Designing a minibinder against antibiotic biosynthesis monooxygenase

The target is antibiotic biosynthesis monooxygenase from Actinomycetes.

Target sequence: MAFIQIIDYRTDCPEEVDRVLTEWINASAGRRTATRTRVCRDRDDPTHYMEILEFDSYDDAVVNSELTMTNATHEAFVPLCTEGPHFINLDVMRDESW

Starting binder sequence: MTIEEEFERYLSIPDLTLEEVEEFRGKAYRALKFDYSHLSGEEARAKFDEEKGLIARLREKANQ

The two are predicted to dock like this:
């Protein structure tokens, strides 16, 4: 069952967060199980962001989470947040494409 | 098993290796992302700081 993890956070340094994500993308190539990520900024609050990660399954998300470079990314990311990160774990119950 | 119970188990390993410390780190951060997902931002940050401290203690032992 496809799975989505949302990382809900606030930051005053979005450029540093972006660099941390870029480093993870480069370091995790060929090993990451995430199939897509989107970083979104709240239209009503420019310090509030959500990263939306997609996986083929919950088990794949767990594999991704435990990778060494993902652990390192987590340690670099958390201090950049003024709030969160808050993790929201979702099973995809319906998936429509046009 | 709780992260505190896992920590005690790893702390008890004779000749603890850095690879085993990395295994613990993965378990700890996985729990934060999947098991403690409903914590407030302040609570999540406090839990992260606590876990980072536990990882540092295991790393110190592994380097002895």
């Amino acid at each position: 069952m496809a799975f989505i993890q949302i990382i809900d956070y606030r930051t005053d340094c979005p450029e540093e967060v972006d660099r941390v994500l870029t480093e993870w993308i480069n370091a995790s190539a060929g090993r990451r199980t995430a199939t897509r990520t989107r970083v979104c900024r709240d239209r009503d609050d420019p310090t509030h962001y959500m990263e939306i990660l997609e996986f083929d399954s919950y088990d794949d998300a767990v594999v991704n989470s435990e990778l060494t470079m993902t652990n390192a990314t987590h340690e670099a990311f958390v201090p950049l947040c003024t709030e969160g990160p808050h993790f929201i774990n979702l099973d995809v119950m319906r998936d429509e494409s046009w | 098993m709780t992260i505190e119970e896992e920590f005690e188990r790893y702390l008890s390993i004779p000749d603890l290796t850095l690879e085993e410390v990395e295994e613990f780190r993965g378990k700890a951060y996985r729990a934060l992302k999947f098991d403690y997902s409903h914590l407030s931002g302040e609570e999540a940050r406090a839990k992260f700081d606590e876990e980072k401290g536990l990882i540092a203690r295991l790393r110190e032992k592994a380097n002895q």

Every structure and outcome described here is a computed prediction rather than a measurement.

Round 1. What does Y29F, in the binder's second helix, do to the starting design?

Result: The change is computed to be unfavorable. Y29 lies against target N71, H74 and E75 and hydrogen bonds to E75. Phenylalanine keeps the packing but lacks the hydroxyl for that bond, which probably explains the cost, although binder R45 also loses contact with target V78. The starting design remains the parent, the best design so far, on which the next change is made.

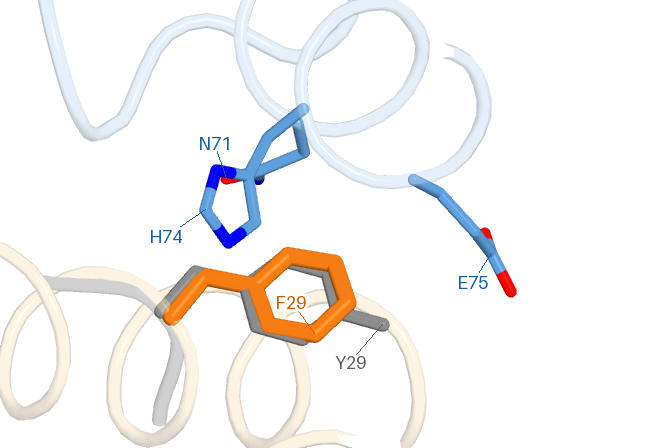
Y29F beside target N71, H74 and E75, with the old side chain gray, the new one orange and target residues blue. Each close-up shows one of several predicted models, with close polar atoms joined by dashes; the text counts only contacts that most of the models share.

Round 2. How does S37M+F48W, changing a loop and the third helix, compare with the parent?

Result: It underperforms badly in silico. S37 touches target F87 and makes a backbone hydrogen bond to H86, whereas methionine finds no stable contact. F48 rests on target H74, E75 and V78; the larger tryptophan leaves E75 and reaches P85 and F87, bonding to the P85 backbone. Binder G41 gains a backbone bond to target G84, but binder E22 loses T68 and N71. Neither change can be blamed alone.

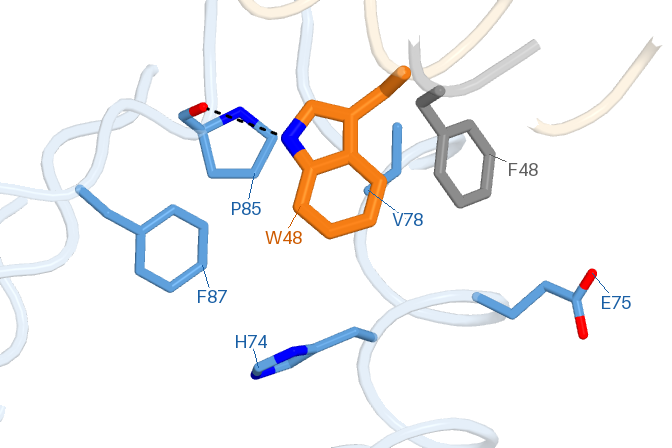
F48W with target H74, E75, V78, P85 and F87.

Round 3. What about S40E+F48I, in the same loop and helix?

Result: This pair is computed to be unfavorable. E40 reaches target H86, where serine had no lasting contact, but I48 keeps only V78. Binder E22 and K33 also lose hydrogen bonds to target N71 and S65, respectively. Isoleucine may cover the surface less well than a ring, though its effect is not isolated.

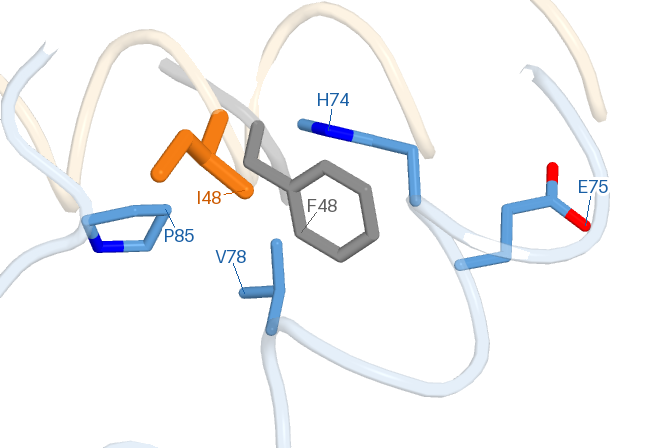
F48I with target H74, E75, V78 and P85.

Round 4. What happens when G26N adds a side chain to the second helix?

Result: The design underperforms in silico. Glycine only grazes target E66 and N71, while asparagine leans on E66 and hydrogen bonds to N71. Meanwhile, binder E22 loses target T68, and binder R30 stops packing against E66. The new contacts seem to come at the neighbors' expense.

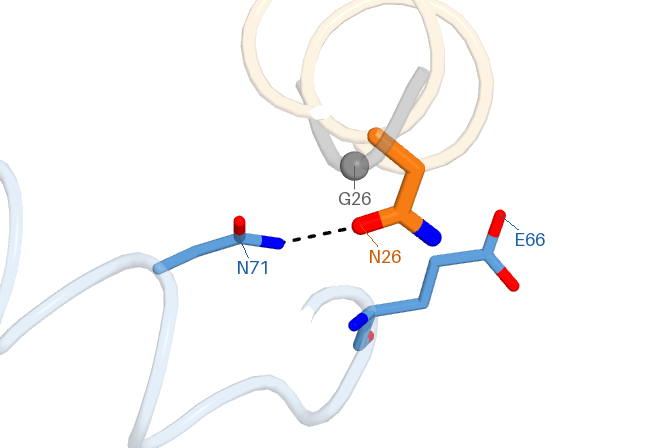
G26N with target E66 and N71.

Round 5. How does the third helix respond to F48Y?

Result: Tyrosine here is computed to be unfavorable. The ring stays on target H74 and V78 but leaves E75, and binder E22 loses its bonds to target T68 and N71. The added hydroxyl finds no hydrogen bond on the target, so it may bring a polar group to the interface with nothing in return.

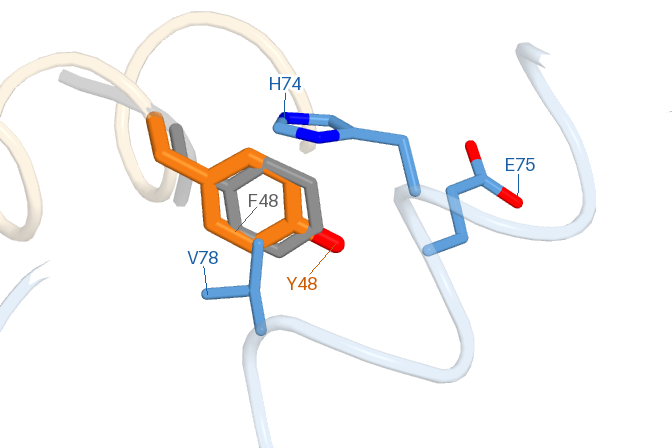
F48Y with target H74, E75 and V78.

Round 6. What follows from R25Y, in the second helix?

Result: It underperforms the parent by a wide margin in silico. R25 lies along target N71 and forms a salt bridge with E75. Tyrosine still touches N71 and hydrogen bonds to both its backbone and E75, but a neutral group apparently cannot stand in for the charge pair. Binder E22 also loses its bond to N71.

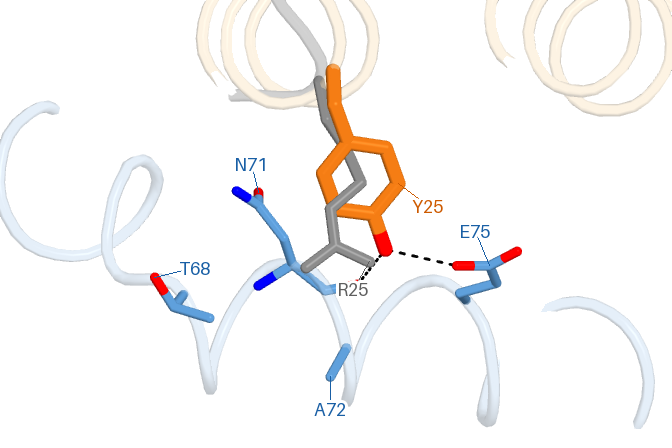
R25Y with target T68, N71, A72 and E75.

Round 7. How does K33I, farther along the second helix, fare?

Result: It outperforms the starting design in silico and becomes the parent. Lysine hydrogen bonds to target S65 and lies against H74 and F87. Isoleucine gives up the S65 bond but keeps F87 and the backbone bond to target N89, while binder L32 picks up H74. A compact nonpolar side chain may suit these aromatic surroundings better than a flexible, charged one.

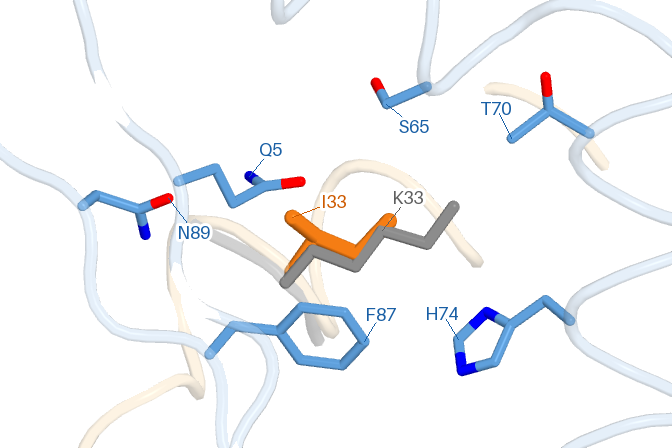
K33I with target Q5, S65, T70, H74, F87 and N89.

Round 8. With K33I carried forward, what does R25P do in the second helix?

Result: The change is computed to be strongly unfavorable. Arginine supplied contact with target N71 and the salt bridge to E75; the proline variant cannot be placed reliably on the target. Proline removes the charge and lacks the backbone hydrogen that a helix uses for bonding, so both effects may contribute.

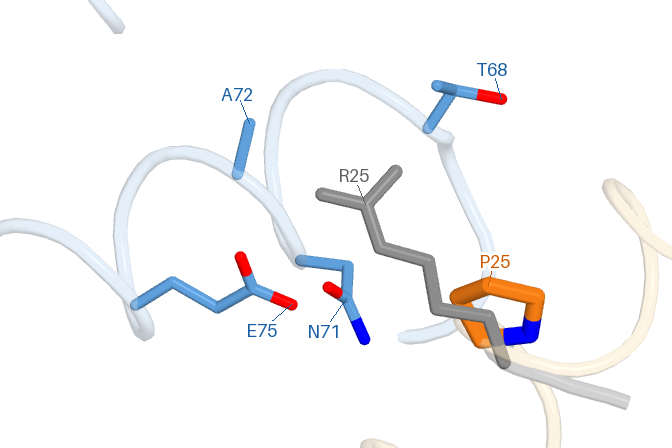
R25P with target T68, N71, A72 and E75.

Round 9. What is the effect of A44W+K52R, both in the third helix?

Result: The pair is computed to be favorable, and both changes join the parent. Alanine makes no stable contact, but W44 spreads over target V78, P85 and F87. Neither lysine nor arginine at 52 holds the target. Covering that nonpolar patch is the likelier source of the gain, though neither change is tested alone. Elsewhere, binder R25 gains a bond to target T68, while binder Y29 and L32 lose H74.

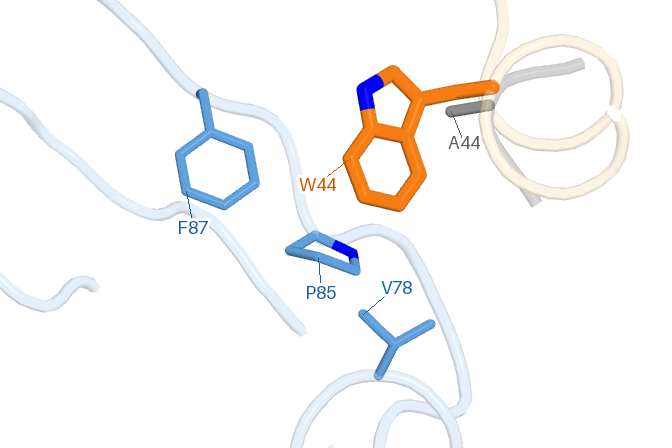
A44W with target V78, P85 and F87.

Round 10. How does Y29F behave in the second helix of this parent?

Result: It is computed to be about neutral and is not kept. The hydrogen bond to target E75 disappears again, while the ring touches N71, E75 and now H74, which binder I33 leaves. This time binder R52 forms a salt bridge with E75, perhaps compensating for the missing hydroxyl. As the contrast with round 1 shows, a change's effect can depend on the rest of the design.

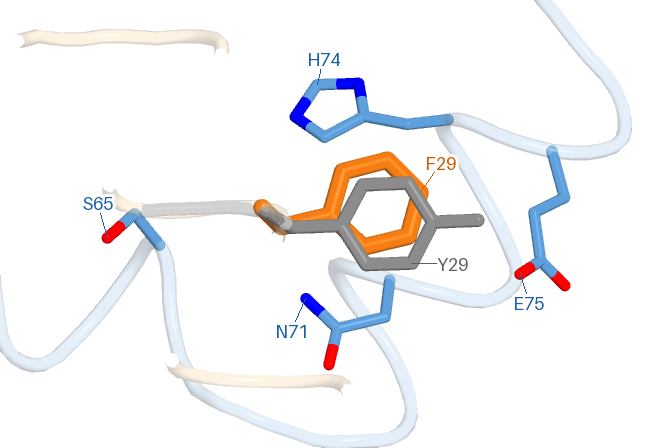
Y29F with target S65, N71, H74 and E75.

Round 11. What comes of S37W, in the loop after the second helix?

Result: The variant underperforms in silico. Serine sits against target F87, whereas the much larger tryptophan only brushes it. No other contact shifts, which suggests that this loop position cannot turn extra bulk into useful packing. The methionine in round 2 likewise finds no hold.

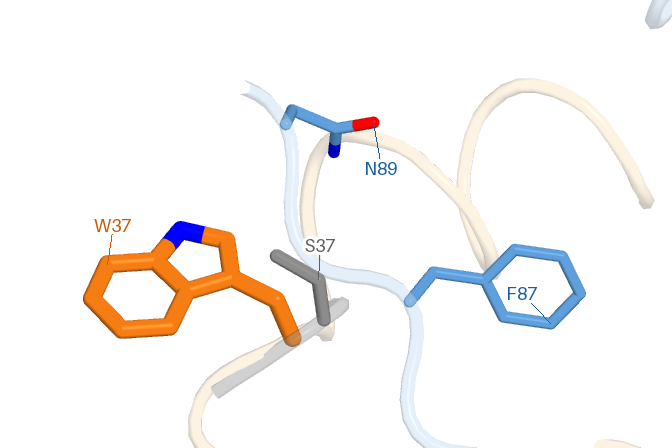
S37W with target F87 and N89.

Round 12. Where does I33Y+R45F, spanning the second and third helices, leave the design?

Result: The combination is computed to be highly unfavorable. In the parent, I33 fits against target H74 and F87, while R45 touches V78 and hydrogen bonds to the target backbone at V78, C81 and G84. The variant has no trustworthy modelled arrangement on the target. Tyrosine may crowd its site, and a phenylalanine side chain cannot make arginine's bonds, but the two effects cannot be separated.

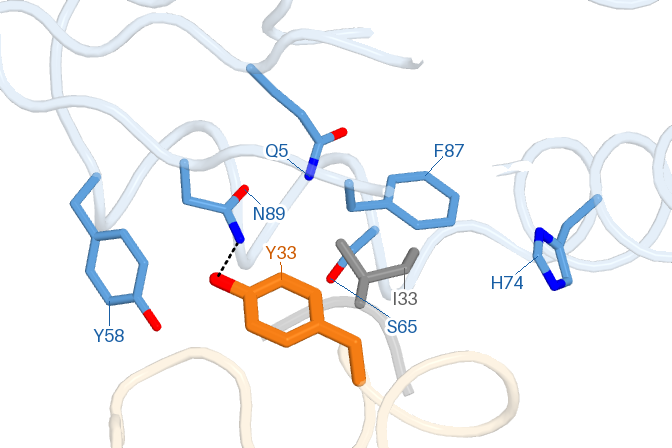
I33Y with target Q5, Y58, S65, H74, F87 and N89.

Round 13. What does E51F do in the third helix?

Result: It outperforms the parent in silico and is carried forward. Neither glutamate nor phenylalanine makes lasting contact with the target. Binder Y29 regains target H74 and binder I33 reaches S65, while binder F48 leaves E75. The effect may be indirect; the contacts do not clearly explain it.

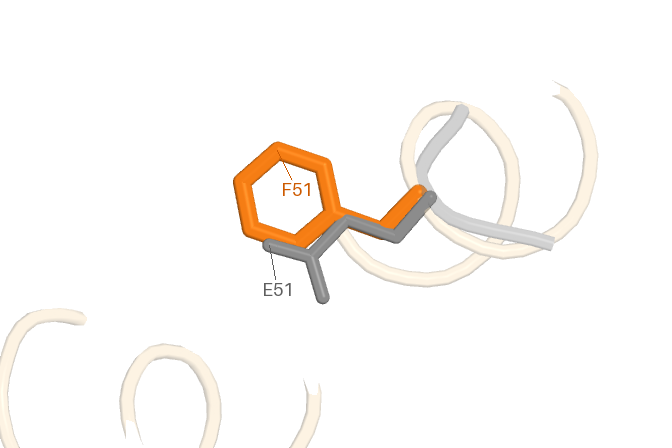
E51F, with no target residue close enough to be drawn.

Round 14. How does F34L, in the second helix, compare with this parent?

Result: Leucine is computed to be unfavorable. F34 nestles among target F3, Y58, A61, V62 and N89, a largely nonpolar pocket. L34 reaches only Y58 and V62, and binder I33 slips off target S65. Leucine is hydrophobic too, but it appears too small to fill the space the ring occupies.

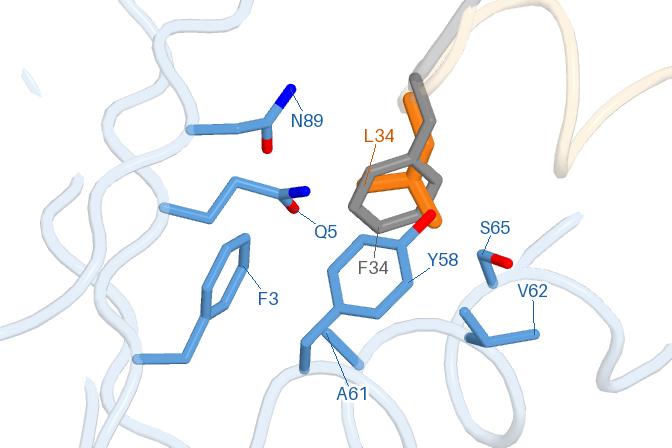
F34L with target F3, Q5, Y58, A61, V62, S65 and N89.

Round 15. What happens with Y29E, in the same helix?

Result: In silico, it underperforms severely. Tyrosine lies across target N71, H74 and E75 and bonds to E75. Glutamate keeps N71 and hydrogen bonds to H74, but puts a negative charge next to E75. Repulsion, together with loss of the ring, probably explains why this costs more than phenylalanine does.

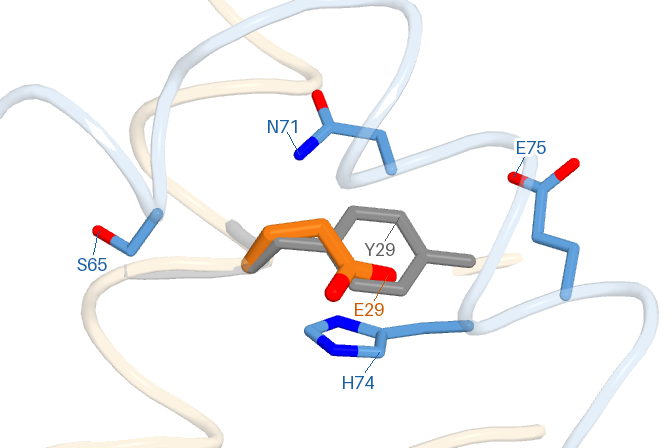
Y29E with target S65, N71, H74 and E75.

Round 16. How does F34I fare in the second helix?

Result: It underperforms the parent in silico. Of the target pocket that surrounds phenylalanine, isoleucine touches only Y58, losing F3, A61, V62 and N89. Together with the leucine result, this suggests that the site rewards the reach and flat shape of an aromatic ring.

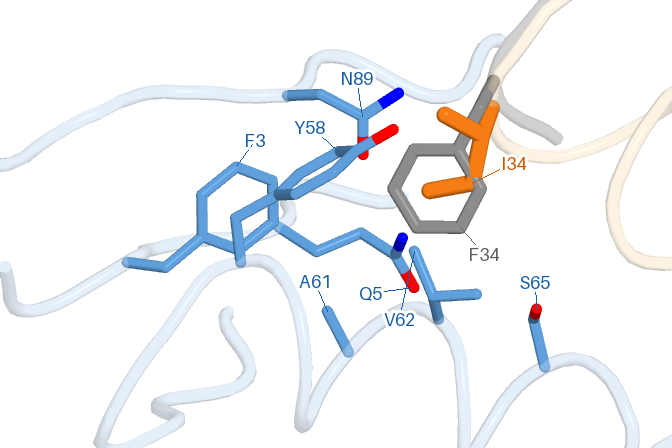
F34I with target F3, Q5, Y58, A61, V62, S65 and N89.

Round 17. What is the effect of D15G, in the loop before the second helix?

Result: The design performs about like the parent in silico, and the parent stays. Neither aspartate nor glycine has a stable contact with the target, consistent with a position that contributes little to the interface.

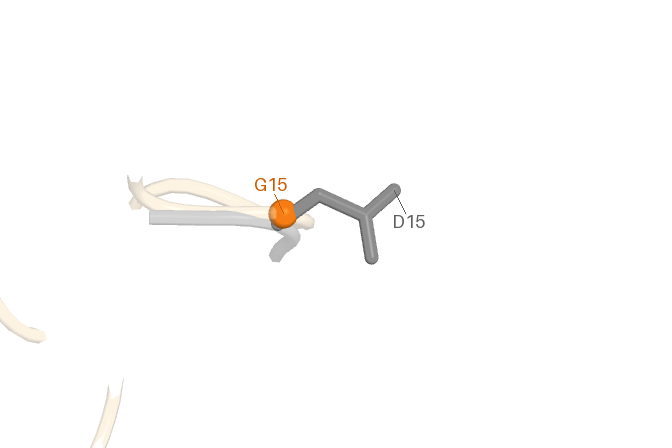
D15G, with no target residue near enough to be shown.

The best design overall is K33I+A44W+E51F+K52R. It far outperforms the starting design in silico, and its interface is predicted with confidence.

Final binder sequence: MTIEEEFERYLSIPDLTLEEVEEFRGKAYRALIFDYSHLSGEEWRAKFDEFRGLIARLREKANQ

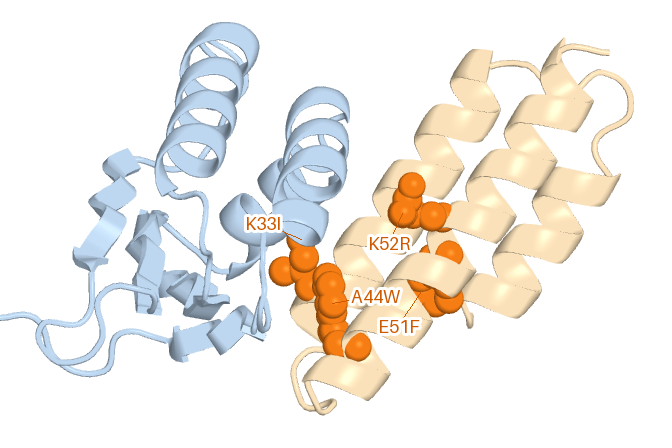
The final complex, with the target pale blue, the binder pale orange and side chains that differ from the start shown as orange spheres.

Against this target, the predictions favor well-fitted nonpolar side chains on the binder's second and third helices. They favor phenylalanine at 34 for the pocket around target F3, Y58 and V62, and isoleucine over lysine at 33 beside target F87. Tryptophan at 44, introduced together with R52, covers target V78, P85 and F87. Phenylalanine is best retained at 48, and is also favored at 51, for unclear reasons.

Among polar contacts, the predictions favor meeting target E75 with a positive charge from binder R25 and a hydrogen bond from binder Y29, whose hydroxyl seems dispensable when R52 can reach E75. The best design also keeps binder R30 paired with target E66, binder E22 bonded to target T68, and binder R45 bonded to the target backbone, though none is changed on its own.

The predictions argue against a negative charge beside target E75, tyrosine or proline at binder position 25, smaller aliphatic side chains at 34, and added bulk at 26 or 37. A new contact is best judged together with what its neighbors lose.